Mutating a nanobody against an HTH cro/C1-type protein

The starting design was a 113-residue nanobody, modelled with its CDR2 lying across helices and loops of an HTH cro/C1-type domain-containing protein from Paracoccaceae. All structures and outcomes here were computed from predicted interfaces, and none was measured.

Target: MAKLNKYLEAAKLGQAVFSESIGVTQATVSRLARGKMVPSLELALAIEVVTNGAVPVSSWVTPQPANPSSDIIQEAS

Starting nanobody: EVQLVESGGGVVQPGGSLRLSCVASRIISSIGTMAWYRQTPGNQRDWLATILRNGGADYADSVKGRFTVSRDNAKNTVYLQMNSLRPEDTALYYCRDVDTDYWGQGTLVTVSS

The two are predicted to dock like this:
């Protein structure tokens, strides 16, 4: 979440300019930068390309413990 | 290990124009996000403009409308077109690779009558 905001600050880019670069509204960039929404895969890819990898697609995924085998084995089924 | 070289600086009268270039070398891939700064003696570097890989650009209020940043990705070059120059624009101008935090040596712009 905070990676987009930190990137824009480090690069000195306004949200309006960035929104035009990725084809969305400034309001959408504001929500993305504040963590109030998660972009579609297509939008996340556009952001990764435009930021030269500084804000990768993986930065938007809230990873659950991808391999909590003890928890799953414990009670799943 | 990007190497950045600015050029195009010089002496110009108030109201004149200059175009600065920043050529990146020693790079395997295309340059990414690039920025221009300037510095006067005894002061910190002031941000002027940033340009994204796709050409989207933003500017400091002090230069908006007078300066235009552009890029030619095939040449790994960024430009700063400076119009309506004023004596307060006199400074050493630097380009910066935002992704790697490398800086060029700077090119001097002097605006005087």
């Amino acid at each position: 979440m905070a990676k987009l905001n930190k990137y824009l600050e480090a690069a000195k880019l306004g949200q309006a300019v960035f929104s035009e670069s990725i084809g969305v509204t400034q309001a959408t960039v504001s929500r993305l930068a504040r963590g109030k929404m998660v972009p579609s895969l297509e939008l996340a890819l556009a952001i990764e390309v435009v930021t030269n990898g500084a804000v990768p697609v993986s930065s938007w995924v809230t990873p659950q413990p991808a391999n909590p085998s003890s928890d799953i084995i414990q009670e799943a089924s | 290990e990007v190497q950045l070289v600015e050029s195009g600086g010089g002496v110009v009268q108030p109201g004149g124009s200059l175009r600065l270039s920043c050529v990146a070398s020693r790079i395997i891939s295309s340059i990414g996000t690039m920025a221009w700064y300037r510095q006067t003696p005894g002061n910190q570097r002031d941000w002027l403009a940033t340009i994204l890989r796709n050409g989207g650009a933003d500017y400091a209020d002090s230069v908006k409308g007078r300066f235009t940043v552009s890029r030619d990705n095939a040449k790994n070059t960024v430009y700063l077109q400076m119009n309506s120059l004023r004596p307060e624009d006199t400074a050493l101008y630097y380009c910066r690779d935002v992704d790697t935090d490398y800086w060029g040596q700077g090119t001097l712009v002097t605006v005087s009558s």

Numbering runs sequentially along each chain, without an antibody scheme. In CDR2, T50 hydrogen-bonded to the backbone of target A11 and packed against A11 and L13, while binder L52 lay against target L13 and V50. Binder D58 bonded to the target's G14 backbone and rested on V17. Further hydrogen bonds ran from binder T33 to target Y7, binder N54 to the target's S21 backbone, and binder R53 and D99 to target N52. Framework W47 covered target K12, and CDR3's V98 met target A11.

Each round mutated the best design so far, the incumbent, which changed only when a variant beat it.

1. Introducing G32D into CDR1 sharply lowered predicted affinity. The glycine had only grazed target N52, yet the aspartate variant had no reliable pose. That faint contact explains little; perhaps the loop needed glycine's flexibility or small size.

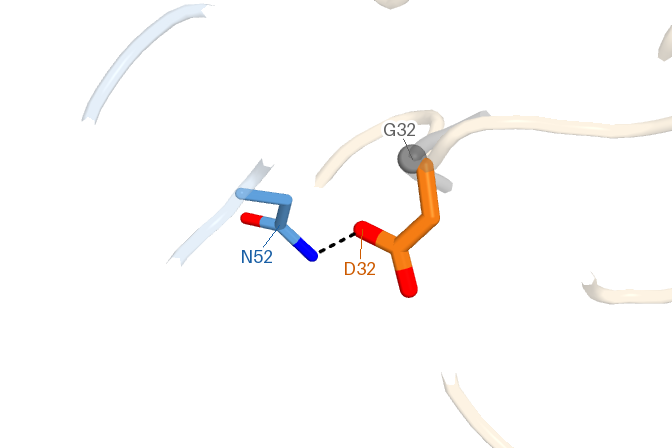
G32D near target N52, with the old side chain in gray, the new one in orange and target residues in blue. Dashes in these pictures mark polar contacts in a single prediction; only those that persist from model to model count as bonds in the text.

2. The A57P variant was a weaker predicted binder than the incumbent. This CDR2 alanine had brushed target V17, and with proline the complex could not be modelled confidently. Proline restricts the backbone and may have disturbed neighboring binder D58.

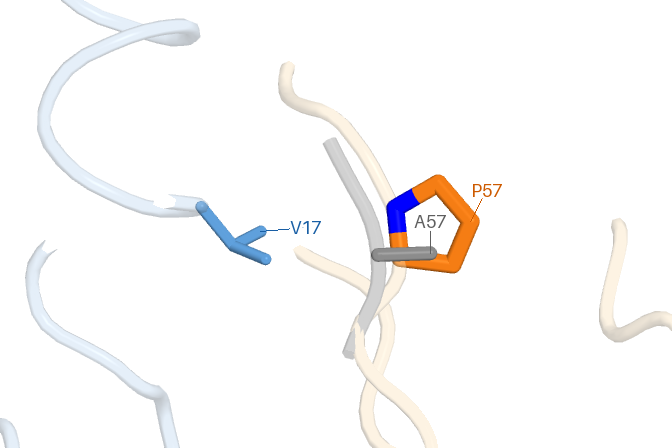
A57P beside target V17.

3. Predicted affinity after D58I stood far below the incumbent's. The aspartate had bonded to the target's G14 backbone and packed against V17, whereas isoleucine gave no dependable pose. A hydrocarbon side chain cannot accept that hydrogen bond, which plausibly mattered more than extra hydrophobic surface.

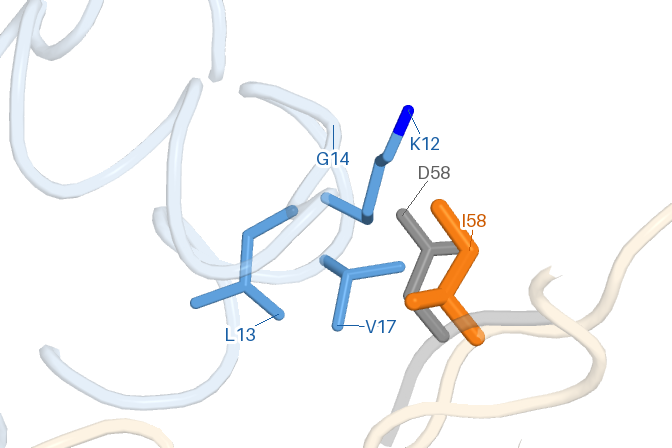
D58I with target K12, L13, G14 and V17.

4. Scoring of G56L placed it about level with the incumbent in predicted binding, so it was not kept. The CDR2 glycine had hardly reached target V17 and S21. Leucine packed against E20 and S21 on that helix, but the added contact brought no clear benefit.

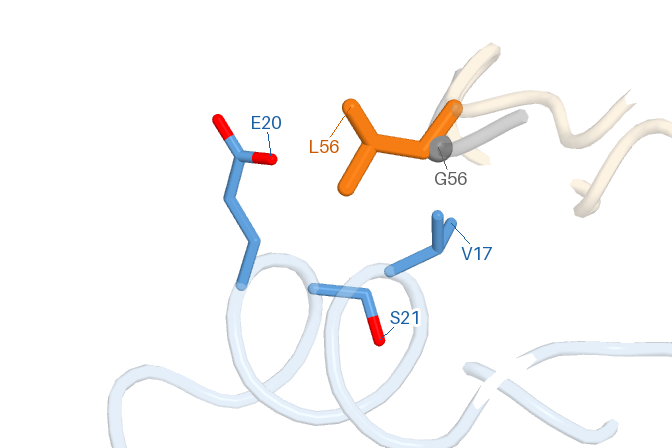
G56L facing target V17, E20 and S21.

5. Relative to the incumbent, T50F seemed to strongly disfavor complex formation in the model. Threonine had combined a bond to the target's A11 backbone with packing against A11 and L13. Phenylalanine, which yielded no trustworthy pose, lacks the hydroxyl and was probably too large.

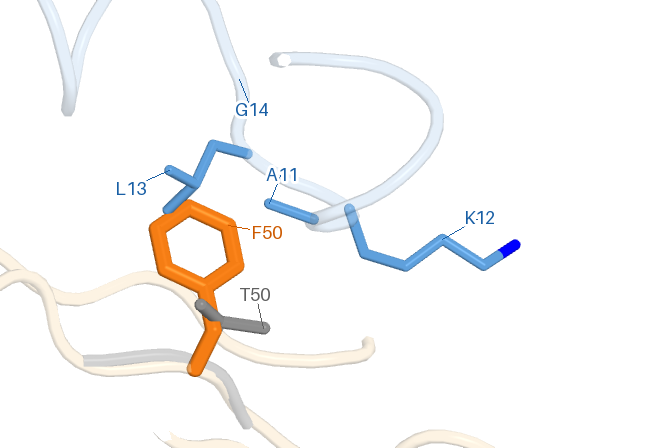
T50F laid onto the earlier design's pose, with target A11, K12, L13 and G14.

6. Swapped into the incumbent, T50D severely impaired predicted binding. Again no convincing pose emerged. Aspartate is near threonine in size, but would put a charge against target A11 and L13. Both substitutions suggest a need for a compact, neutral residue able to donate a hydrogen bond.

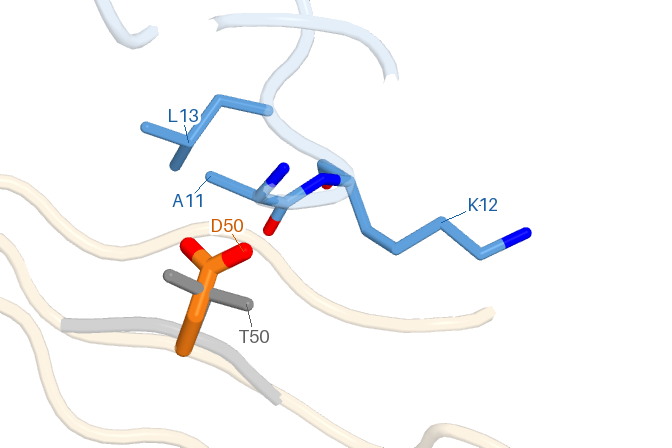
T50D laid onto the earlier design's pose, with target A11, K12 and L13.

7. Introducing T33A raised predicted affinity, and this variant became the incumbent. The CDR1 threonine's hydrogen bond to target Y7 gave way to a glancing touch, while the backbone of binder S30 gained a bond to target N52. The smaller side chain may have let the loop settle more favorably.

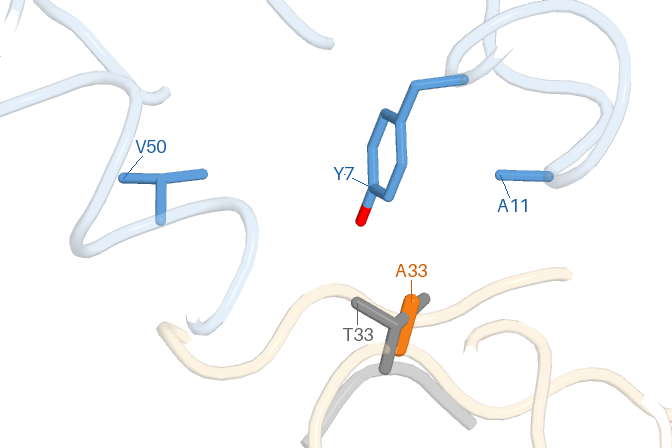
T33A with target Y7, A11 and V50.

8. The I31V/G32P variant was predicted to be a much weaker binder than the incumbent. Both original CDR1 residues had only skimmed target N52, and the double mutant could not be placed with confidence. Another loss on replacing G32 fit a need for glycine, although I31V may have contributed.

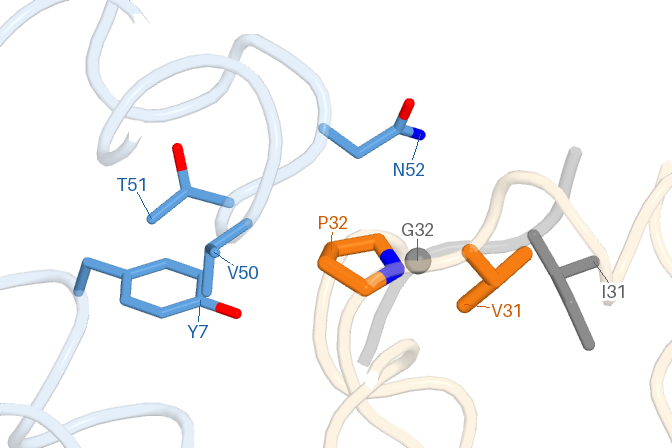
I31V/G32P with target Y7, V50, T51 and N52.

9. Predicted affinity after G56L, now on the T33A background, stood above the incumbent's, and the mutation was carried forward. Leucine turned glycine's marginal contacts into packing against target V17 and S21. Binder L52 lost its packing with target Y7 and V50, and binder R53 its bond to target N52. Reaching hydrophobic V17, which leucine had not packed against in round 4, may explain the different result.

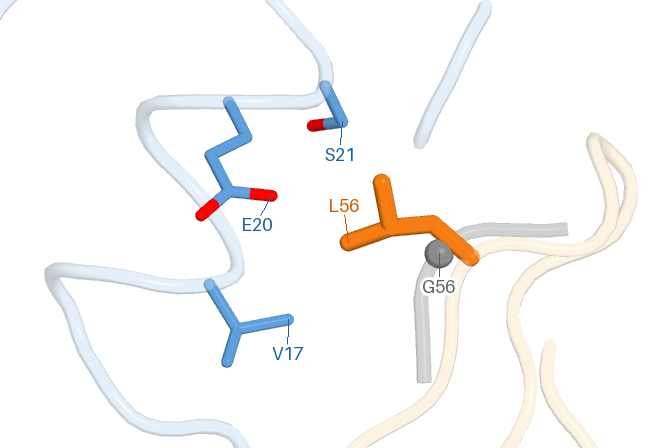
G56L with target V17, E20 and S21.

10. Scoring of S30R put its predicted binding roughly level with the incumbent's, which stayed. Serine and arginine each bonded to target N52 through both backbone and side chain. The extra length and charge apparently added little to this CDR1 contact.

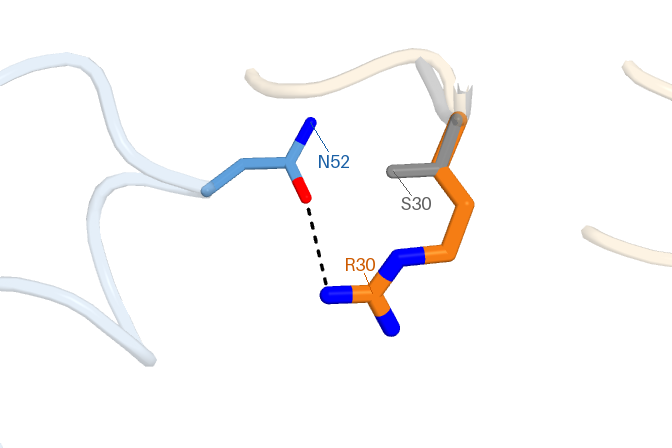
S30R beside target N52.

11. Relative to the incumbent, N54Y/A57F appeared to disfavor the modelled complex. Tyrosine packed against target V49, where asparagine had by now only grazed S21 and V50. Phenylalanine, much like alanine, made only faint contact, with target L13 and V17. Binder L52 also regained target V50 and binder L56 reached target F18, so lost contacts did not explain the decline.

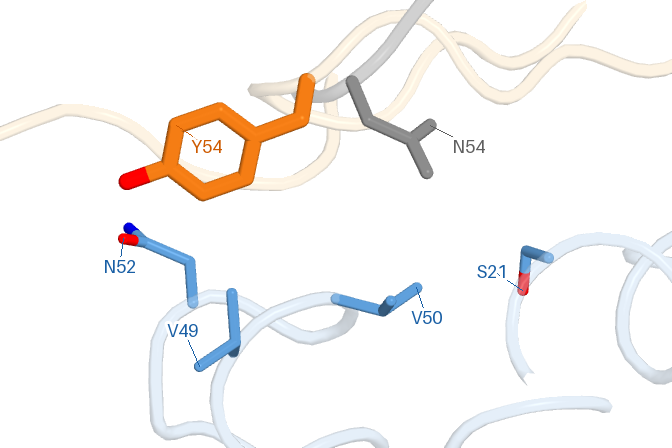
N54Y with target S21, V49, V50 and N52.

12. Swapped into the incumbent, L52I/R96Y impaired predicted binding. Isoleucine kept leucine's packing against target L13, and binder R53 gained packing against target N52. In CDR3, however, R96 had been bonding to the target's A10 backbone, and tyrosine scarcely reached A10. That lost bond was the likelier cause, though neither mutation was tested alone.

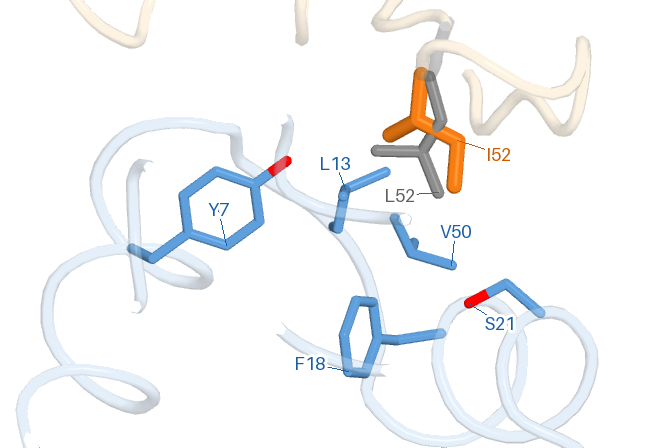
L52I with target Y7, L13, F18, S21 and V50.

13. Introducing I31K lowered predicted affinity. Both side chains made only slight contact with target N52, but its partners changed: binder R53 gained a hydrogen bond to it and the binder's S30 backbone lost one. Isoleucine may therefore have helped indirectly, by positioning CDR1.

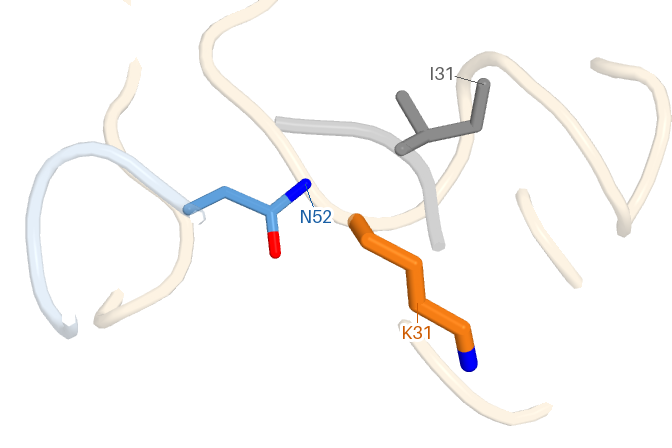
I31K near target N52.

14. The L56M/R96T variant was a far weaker predicted binder than the incumbent. Methionine kept leucine's contacts with target V17 and S21 and added E20, while threonine lost arginine's bond to the A10 backbone and made no consistent target contact. As in round 12, this pointed to arginine's long reach, without isolating it.

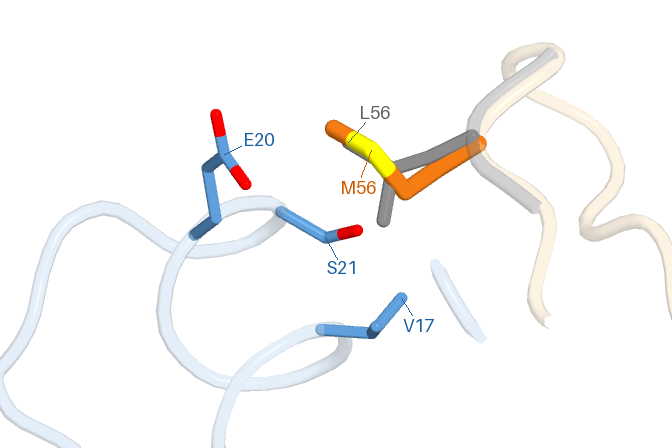
L56M with target V17, E20 and S21.

15. Predicted affinity after N54M stood above the incumbent's, and the methionine was kept. Asparagine had lightly touched target S21 and V50, and methionine only brushed S21. These contacts did not account for the gain, though shedding a polar group with no hydrogen bond to the target may have helped.

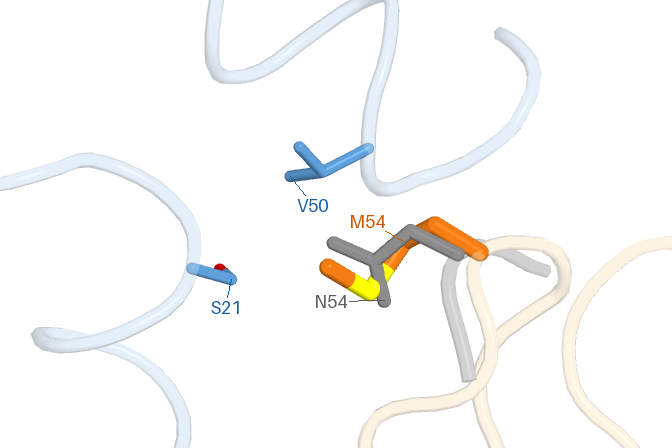
N54M with target S21 and V50.

16. Scoring of S30N/D99N placed its predicted binding above the incumbent's, and both mutations were carried forward. Binder position 30 went from a hydrogen bond with target N52 to a faint touch. Binder D99 had by then only skimmed target Y7, T51 and A54, whereas N99 bonded to the T51 backbone. An amide can donate to a carbonyl, which a carboxylate cannot. Binder L52 also gained packing against target V50, and binder L56 against target E20, so the credit could not be assigned to either mutation.

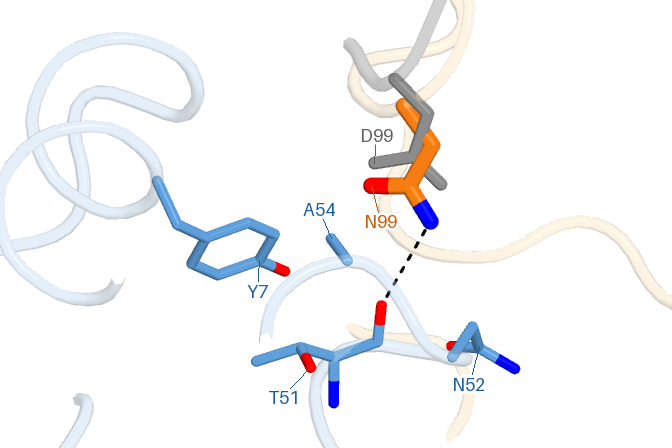
D99N with target Y7, T51, N52 and A54.

17. Relative to the incumbent, R53N/L56D was predicted to strongly disfavor complex formation. Binder position 53 traded packing against target N52 for packing against V50 and a bond to the V49 backbone, and the binder's N30 backbone bonded to target N52. Aspartate kept only S21 of leucine's three target partners, and binder M54 lost the packing it had acquired against S21. A negative charge near hydrophobic V17 and acidic E20 was a plausible culprit, though R53N may have shared the blame.

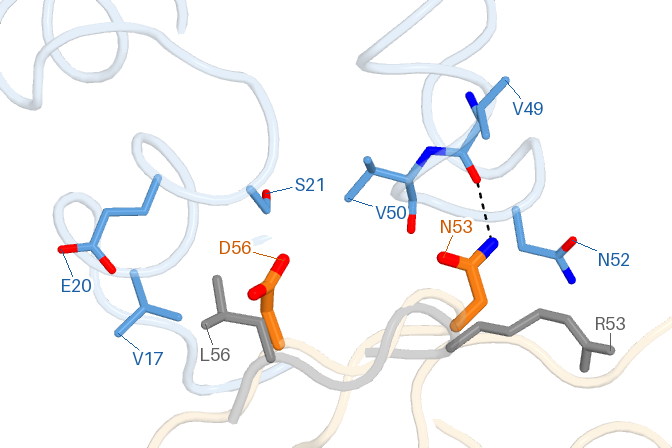
R53N/L56D with target V17, E20, S21, V49, V50 and N52.

The best design overall came from round 16 and carried S30N/T33A/N54M/G56L/D99N. Its interface was modelled with confidence, and its predicted binding was far better than the starting design's.

Final nanobody: EVQLVESGGGVVQPGGSLRLSCVASRIISNIGAMAWYRQTPGNQRDWLATILRMGLADYADSVKGRFTVSRDNAKNTVYLQMNSLRPEDTALYYCRDVNTDYWGQGTLVTVSS

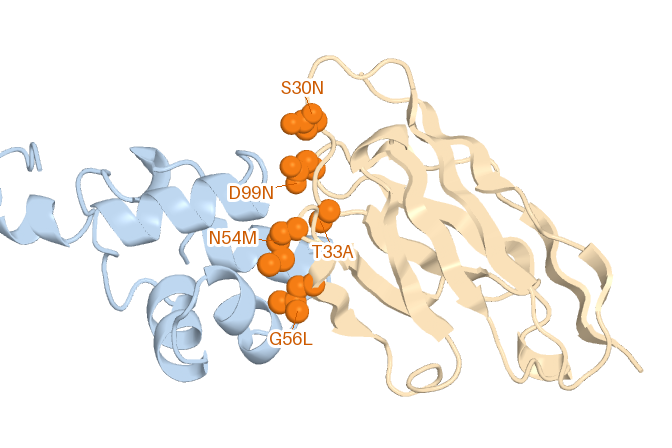
The final complex, with the target in pale blue, the binder in pale orange and side chains that differ from the start as orange spheres.

For this target, the predictions favor polar side chains that reach its backbone: binder T50 to A11, D58 to G14, and probably R96 to A10 and N99 to T51. Around these they favor nonpolar packing, with binder L52 against target L13 and V50, M54 against S21, and L56 along V17, E20 and S21. Binder W47 on target K12, V98 on A10 and A11, and R53 on N52 completed the interface, though their individual contributions were untested. In CDR1, the models preferred a small alanine at 33, with I31 and G32 left alone.

The changes to avoid, on these predictions, are bulk or negative charge at binder position 50, a hydrocarbon side chain at 58, proline at 57, lysine at 31 and aspartate at 32. Judging only from paired mutations, proline at 32, aromatics at 54 and 57, aspartate at 56 and replacing R96 also looked unfavorable.